The target is a bacterial protein with a glutaredoxin domain. The site runs across several loops and the neighbouring helices, mixing hydrophobic side chains and exposed backbone with charged residues, most of them positive.

Target sequence: MDYLVFTLPGCAKCDKIKDLLKARGFQAVEYDVSTKEGRNKIREYIKMLRRDSSGSVIIPTLIIEDNGQATAVLNSAEELDLWLKSRV

The starting design, a 92-residue minibinder: SVSVKEVLDHAKHGSDRLPIYAVDLMEEDPEAGKELIRTFFEARRQGKSKEEIIRELLRVLKERYGDKYSDDELKLIAAKAYAILMRYAAAQ

Predicted structure:
Amino acid sequence: MDYLVFTLPGCAKCDKIKDLLKARGFQAVEYDVSTKEGRNKIREYIKMLRRDSSGSVIIPTLIIEDNGQATAVLNSAEELDLWLKSRV
Amino acid sequence: SVSVKEVLDHAKHGSDRLPIYAVDLMEEDPEAGKELIRTFFEARRQGKSKEEIIRELLRVLKERYGDKYSDDELKLIAAKAYAILMRYAAAQ
Repeated sequence: MDYLVFTLPGCAKCDKIKDLLKARGFQAVEYDVSTKEGRNKIREYIKMLRRDSSGSVIIPTLIIEDNGQATAVLNSAEELDLWLKSRV
Repeated sequence: SVSVKEVLDHAKHGSDRLPIYAVDLMEEDPEAGKELIRTFFEARRQGKSKEEIIRELLRVLKERYGDKYSDDELKLIAAKAYAILMRYAAAQ
């Protein structure tokens, strides 16, 4: 399982989801979307991204991949916790 | 004198939302960004509504990008530019 977390600087919700990933022993690759490189990376997932009513991308976005296929798109530590509990 | 960098830094920091295309445009074309900022604050000073301000931002974008983007794309970018600028203005 590969964990890709898309963040912005100073984002408290981003810190919470990163802390949960770390506490559970997951090695996540962090992409800072304040940078052009981070925005280019998140664009690879453009059709899966969750957006608010104004069309802005919701941050954080955690993408979980299994063998290069995205199996989850999560936007909070609470959603990650639920996803972890729902696994077999 | 509000700078493009200052506006975008505010949009990027402490935020849980990112309007990706508007941020890209203002970073890559700082002169367009400057004109959007000036247009926004002048219209706001005149007491114009959200819809009126977005129309003026759209006019700026059409002048510079009308041959590169569809009207629907530019409308979306104008609305996102408004959101970035309003967030900055509300924090002042």

All structures and binding changes here come from a model's prediction of each variant's interface, not from measurement. Each design is built on and compared with the parent sequence, meaning the best one so far.

The first design combines Asp24Pro and Glu27Arg in the binder's second helix. Both original residues form salt bridges with target Arg39, and Asp24 also pairs with target Arg43. Predicted binding is sharply reduced, and the model finds no reliable placement for the binder. Lost charge pairing and a proline-distorted helix could both contribute.

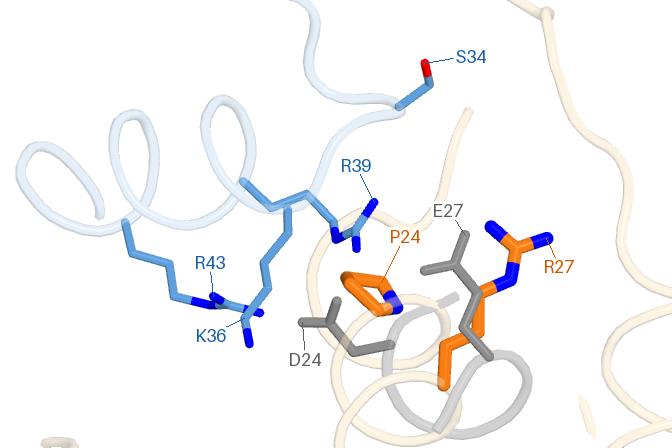
Asp24Pro and Glu27Arg near target Arg39 and Arg43, with old side chains in gray, new ones in orange and target residues in blue. Dashes in these pictures mark polar contacts in a single prediction; some don't hold up in repeat predictions, and the text doesn't count them.

Ile20Glu, in the same helix, replaces a side chain resting against target Arg39 and Val57. This greatly reduces predicted binding and leaves the docking uncertain. Despite the nearby arginine, the spot probably needs nonpolar packing more than a charge.

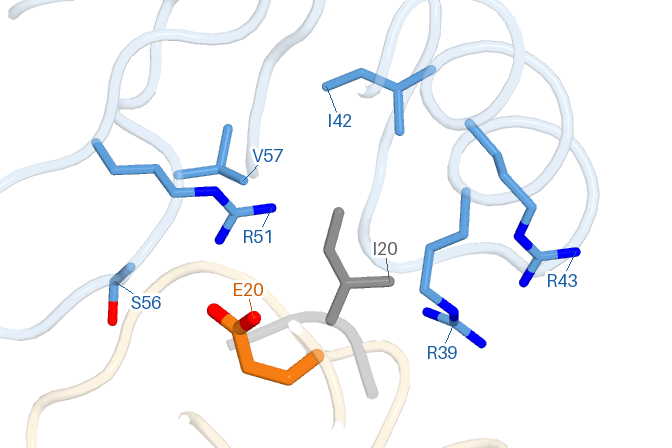
Ile20Glu beside target Arg39, Ile42 and Val57.

Arg17Ile alters the loop between the binder's first two helices. Arg17 forms a salt bridge with target Asp52 and lies against Ser56 and Ile58, though it is also near the target's positive Lys13. Predicted binding is reduced, with no dependable view of the new contacts. Losing the salt bridge is a plausible cause.

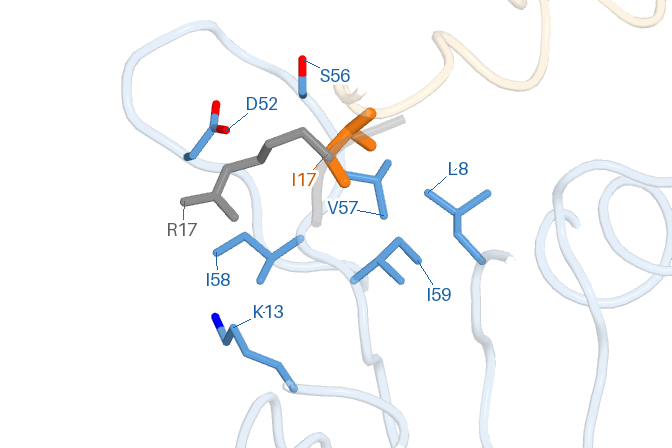
Arg17Ile with target Lys13, Asp52 and Ile58.

Next, Arg17Leu is paired with Leu18Glu. Besides the arginine's contacts, this involves Leu18, which touches target Leu8, Val33 and Arg39 and shares a backbone hydrogen bond with Val57. Predicted binding drops, and the complex is poorly defined. Either the missing arginine or a charge among hydrophobic neighbours might be responsible.

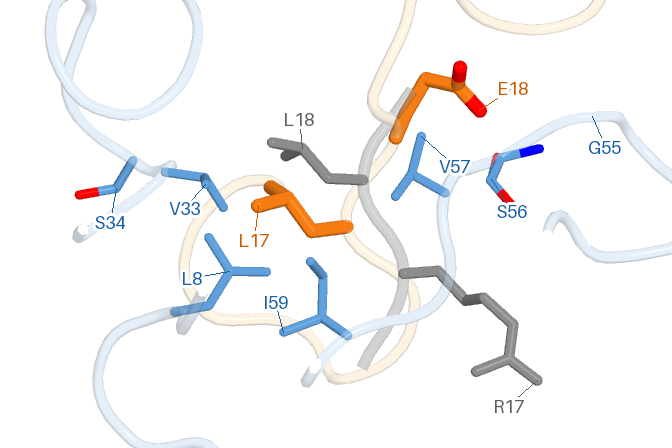
Arg17Leu and Leu18Glu, overlaid on the parent's pose, near target Leu8, Val33 and Val57.

Asp16Glu and Leu18Phe enlarge that same leucine and a nearby loop aspartate, which pairs with target Lys13 and bonds backbone to backbone with target Ile59. The result is reduced predicted binding. No trustworthy arrangement emerges, but the loop may have little room for larger side chains.

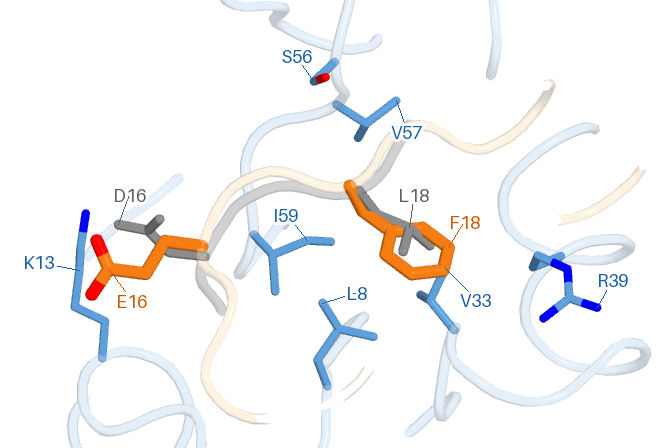
Asp16Glu and Leu18Phe among target Leu8, Lys13, Val33 and Ile59.

Lys12Glu reverses a charge in the binder's first helix. The lysine touches target Ser34, hydrogen bonds to its backbone and sits near target Arg39. Predicted binding is reduced, and the binder's position is uncertain. Offering Arg39 an opposite charge apparently does not make up for what the lysine provides.

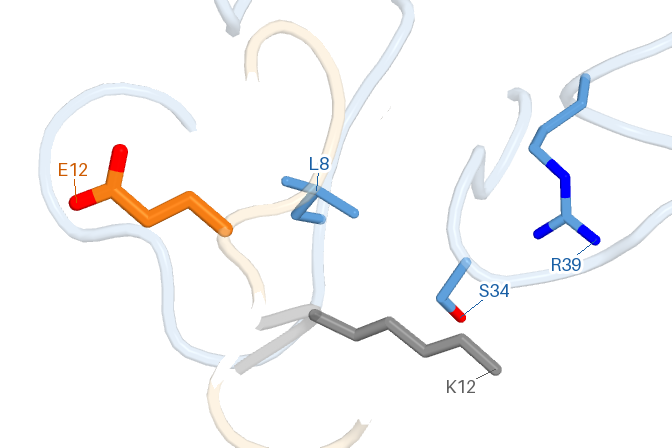
Lys12Glu, superimposed on the parent's pose, with target Leu8, Ser34 and Arg39.

Pro19Tyr changes a binder loop residue that only grazes target Ser56. Predicted binding falls steeply, without a settled pose. So light a contact does not explain the loss; proline's rigidity may hold the loop in shape.

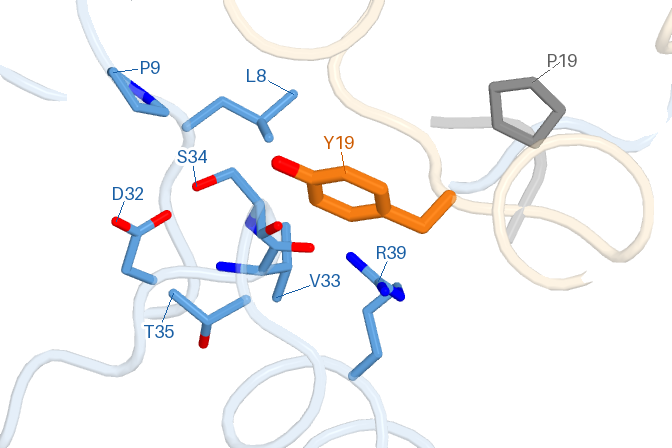
Pro19Tyr, placed in the parent's pose, with target Val33, Ser34 and Arg39.

Arg17Met puts a flexible, neutral chain in place of the arginine that pairs with target Asp52. Predicted binding is reduced. The new contacts cannot be read reliably, but length alone seems a poor substitute for the charge.

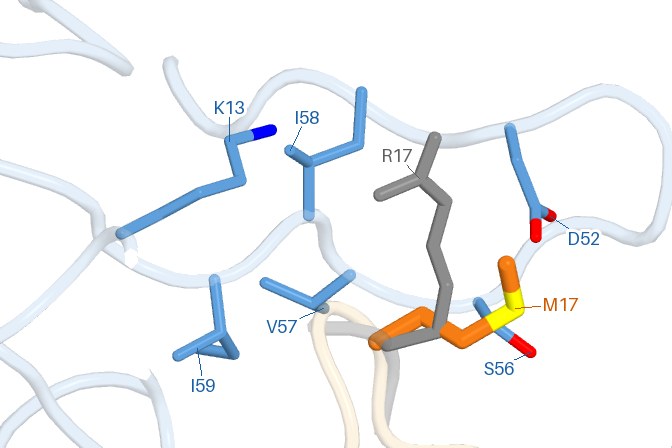
Arg17Met near target Asp52, Ser56 and Ile58.

Lys12Leu swaps the lysine beside target Ser34 and Arg39 for a hydrophobic residue. Predicted binding is greatly improved, and this becomes the parent sequence. Leu12 gives up the hydrogen bond but nestles against target Leu8 as well as Ser34. Meanwhile, binder Leu18 trades target Leu8 for Ile59, and binder Ile20 loses touch with target Val57. Since glutamate also removes the repulsion from Arg39 without helping, hydrophobic packing is the likelier source of the gain.

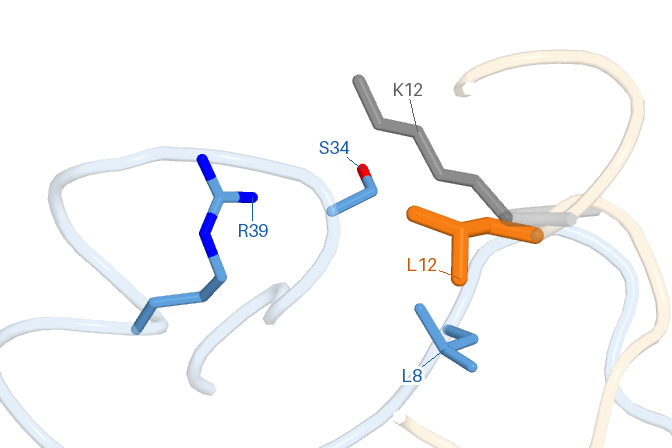
Lys12Leu with target Leu8, Ser34 and Arg39.

Leu12Ala shortens the side chain now touching target Leu8 and Ser34. Predicted binding is strongly reduced, and the model no longer docks the binder with confidence. Alanine is presumably too small to reach across this patch.

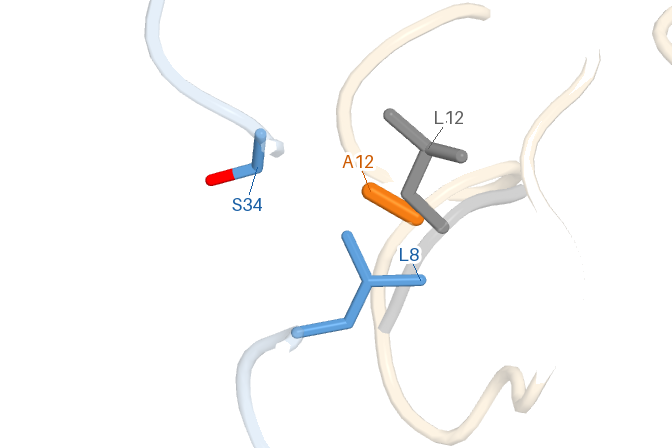
Leu12Ala opposite target Leu8 and Ser34.

Tyr21Glu, in the binder's second helix, replaces a ring that just brushes target Ile46 and Arg51. Predicted binding improves, so the mutation joins the parent sequence. Glu21 forms a salt bridge with target Arg51, which likely outweighs that arginine now lying near the binder's positive Lys80.

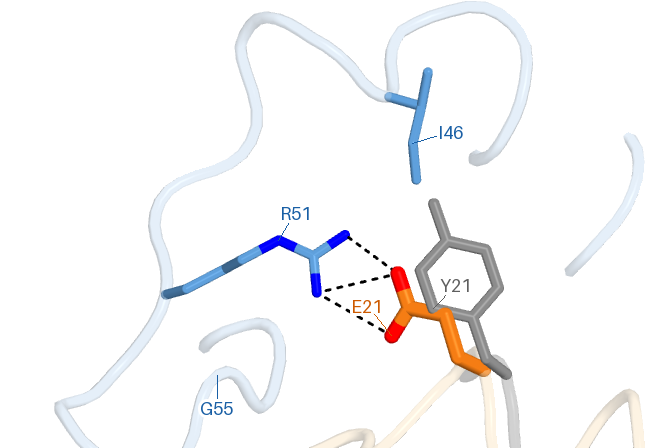
Tyr21Glu beside target Ile46 and Arg51.

Leu18Trp comes together with Lys80Gln. At this point Leu18 contacts target Val33, Arg39 and Ile59, while Lys80, in the binder's fifth helix, rests on target Gly55 near Arg51. The pair reduces predicted binding. Trp18 adds a contact with target Leu8 and Gln80 hydrogen bonds to the Gly55 backbone, but binder Leu12 and Ile20 lose their packing against the target. The bulky tryptophan may be crowding them out, though its effect is not isolated.

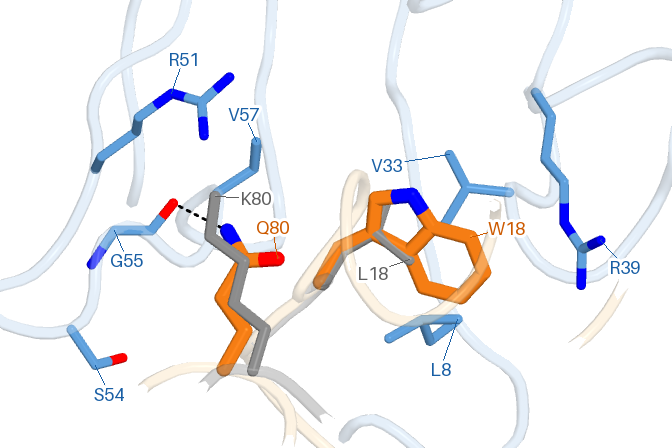
Leu18Trp and Lys80Gln with target Leu8, Val33, Arg51 and Gly55.

Arg17Tyr places an aromatic ring where the arginine meets target Asp52, Ser56 and Ile58. Predicted binding is reduced. Tyrosine keeps only the Ser56 contact, and binder Lys80 shifts from target Gly55 to Ser54. As with the other replacements at this position, the lost salt bridge is a likely cost.

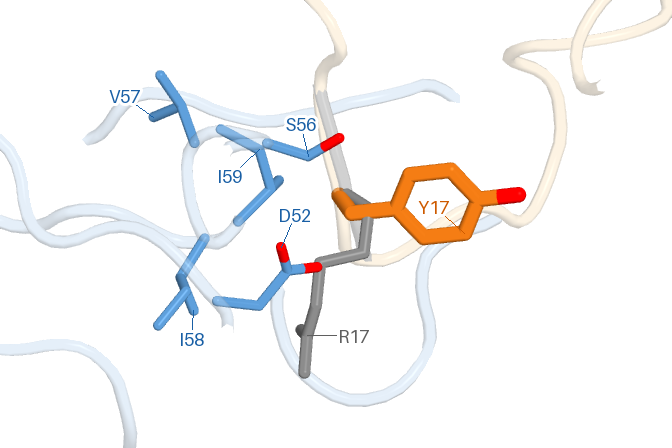
Arg17Tyr near target Asp52, Ser56 and Ile58.

Leu76Gln and Lys80Gln both sit in the binder's fifth helix. Leu76 has no consistent contact with the target, and Lys80 lies on target Gly55, close to Arg51. Predicted binding is improved, and both mutations pass into the parent sequence. Each glutamine touches Gly55 and hydrogen bonds to its backbone. Neutral amides plausibly suit this loop because they can bond to it without repelling Arg51.

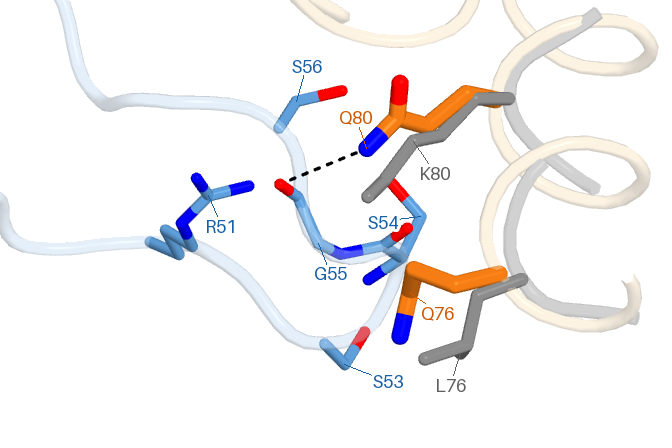
Leu76Gln and Lys80Gln alongside target Arg51, Ser54 and Gly55.

Asp24Leu and Glu27Asp revisit the binder acids that pair with target Arg39 and, in Asp24's case, Arg43. Together they reduce predicted binding. Asp27 keeps its salt bridge, whereas Leu24 merely leans on the two arginines. Binder Glu28 picks up target Arg43, but binder Leu18 and Ile20 slip off Arg39. Removing the charge at position 24 seems the likelier problem, although the shorter acid at 27 could contribute.

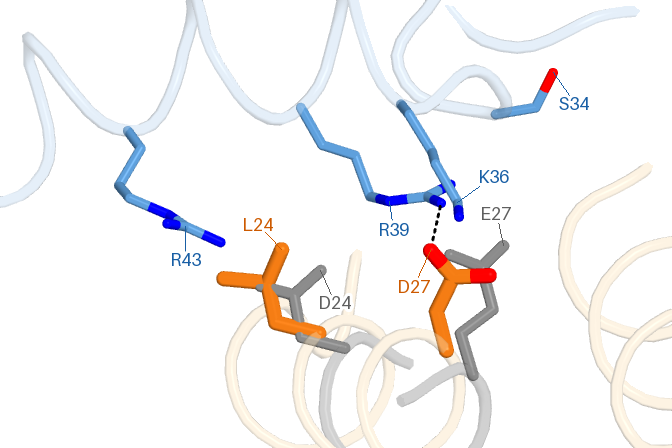
Asp24Leu and Glu27Asp facing target Lys36, Arg39 and Arg43.

Gly14Asn is combined with Tyr82Glu. The binder's loop glycine makes a backbone hydrogen bond with target Pro9, and the fifth-helix tyrosine has no stable partner on the target. Predicted binding is essentially unchanged, and the parent sequence stays. Asn14 preserves the bond and Glu82 remains unengaged, which may explain the tolerance even though binder Leu18 loses contact with target Arg39.

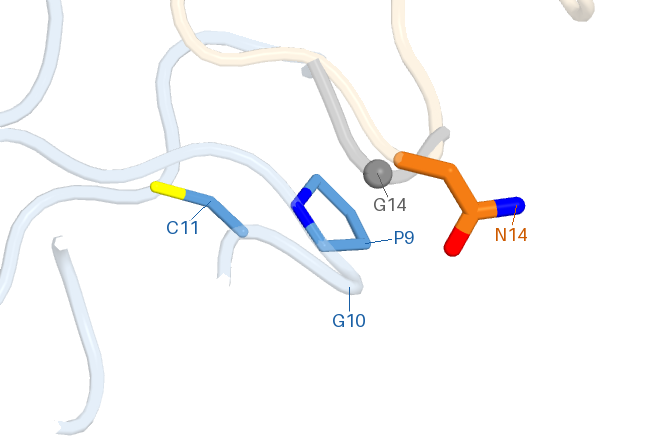
Gly14Asn next to target Pro9, Gly10 and Cys11.

Gln76Thr shortens one of the binder glutamines bonded to target Gly55. Predicted binding stays about the same, so the parent sequence keeps glutamine. Thr76 only skims target Ser54, suggesting that the hydrogen bond from position 76 is dispensable when Gln80 is present.

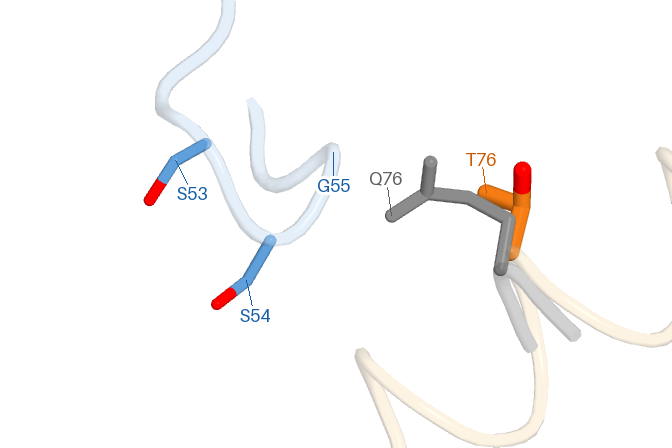
Gln76Thr by target Ser53, Ser54 and Gly55.

Pro19Leu and Glu27Arg change the binder proline that grazes target Ser56 and the glutamate paired with target Arg39. There is a large reduction in predicted binding. Leu19 sits against Ser56, but Arg27 brings a positive charge up to Arg39, and binder Arg17, Leu18 and Gln76 all lose some packing. Repulsion and a loosened loop are both reasonable explanations, and this design cannot separate them.

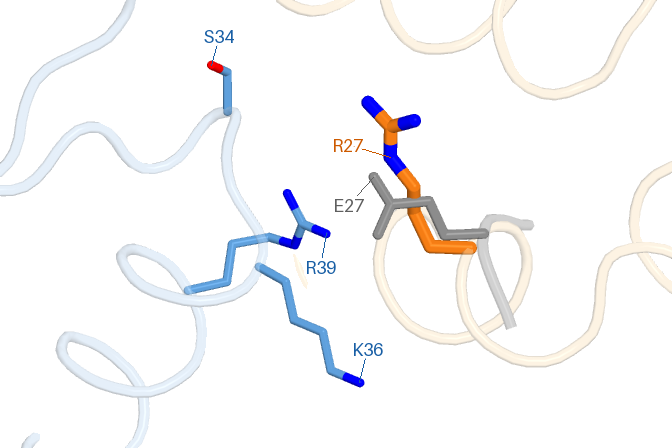
Glu27Arg with target Ser34, Lys36 and Arg39.

The best design overall carries Lys12Leu, Tyr21Glu, Leu76Gln and Lys80Gln. Its interface is modelled with confidence, and its predicted binding is greatly improved over the start.

Its sequence: SVSVKEVLDHALHGSDRLPIEAVDLMEEDPEAGKELIRTFFEARRQGKSKEEIIRELLRVLKERYGDKYSDDELKQIAAQAYAILMRYAAAQ

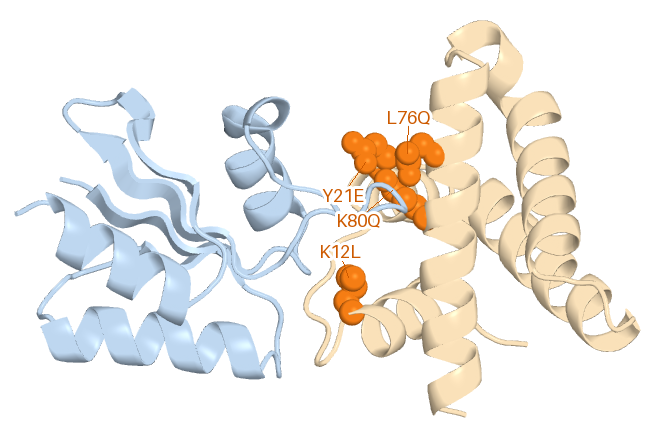
The whole final complex, with the target in pale blue, the binder in pale orange and side chains that differ from the start as orange spheres.

Against this target, the predictions favor a binder loop whose backbone, at positions 14, 16 and 18, hydrogen bonds to target Pro9, Ile59 and Val57. That loop does best with Asp16 facing target Lys13, Arg17 reaching target Asp52, leucine at 18 and proline at 19. On either side it wants substantial hydrophobic residues: Leu12 against target Leu8 and Ser34, and Ile20 against target Arg39.

Around this core, the predictions favor acids at binder positions 21, 24, 27 and 28 to meet the target's Arg51, Arg43, Arg39 and Lys36, though position 28 is never varied. Neutral polar residues at binder positions 76 and 80 suit the target's Gly55 loop. The changes to avoid are a small or charged residue at 12, an uncharged one at 17, replacing the proline at 19 and an acid at 20. On the weaker evidence of paired mutations, it is also best to avoid aromatic or acidic residues at 18, losing the acid at 24 and a positive charge at 27.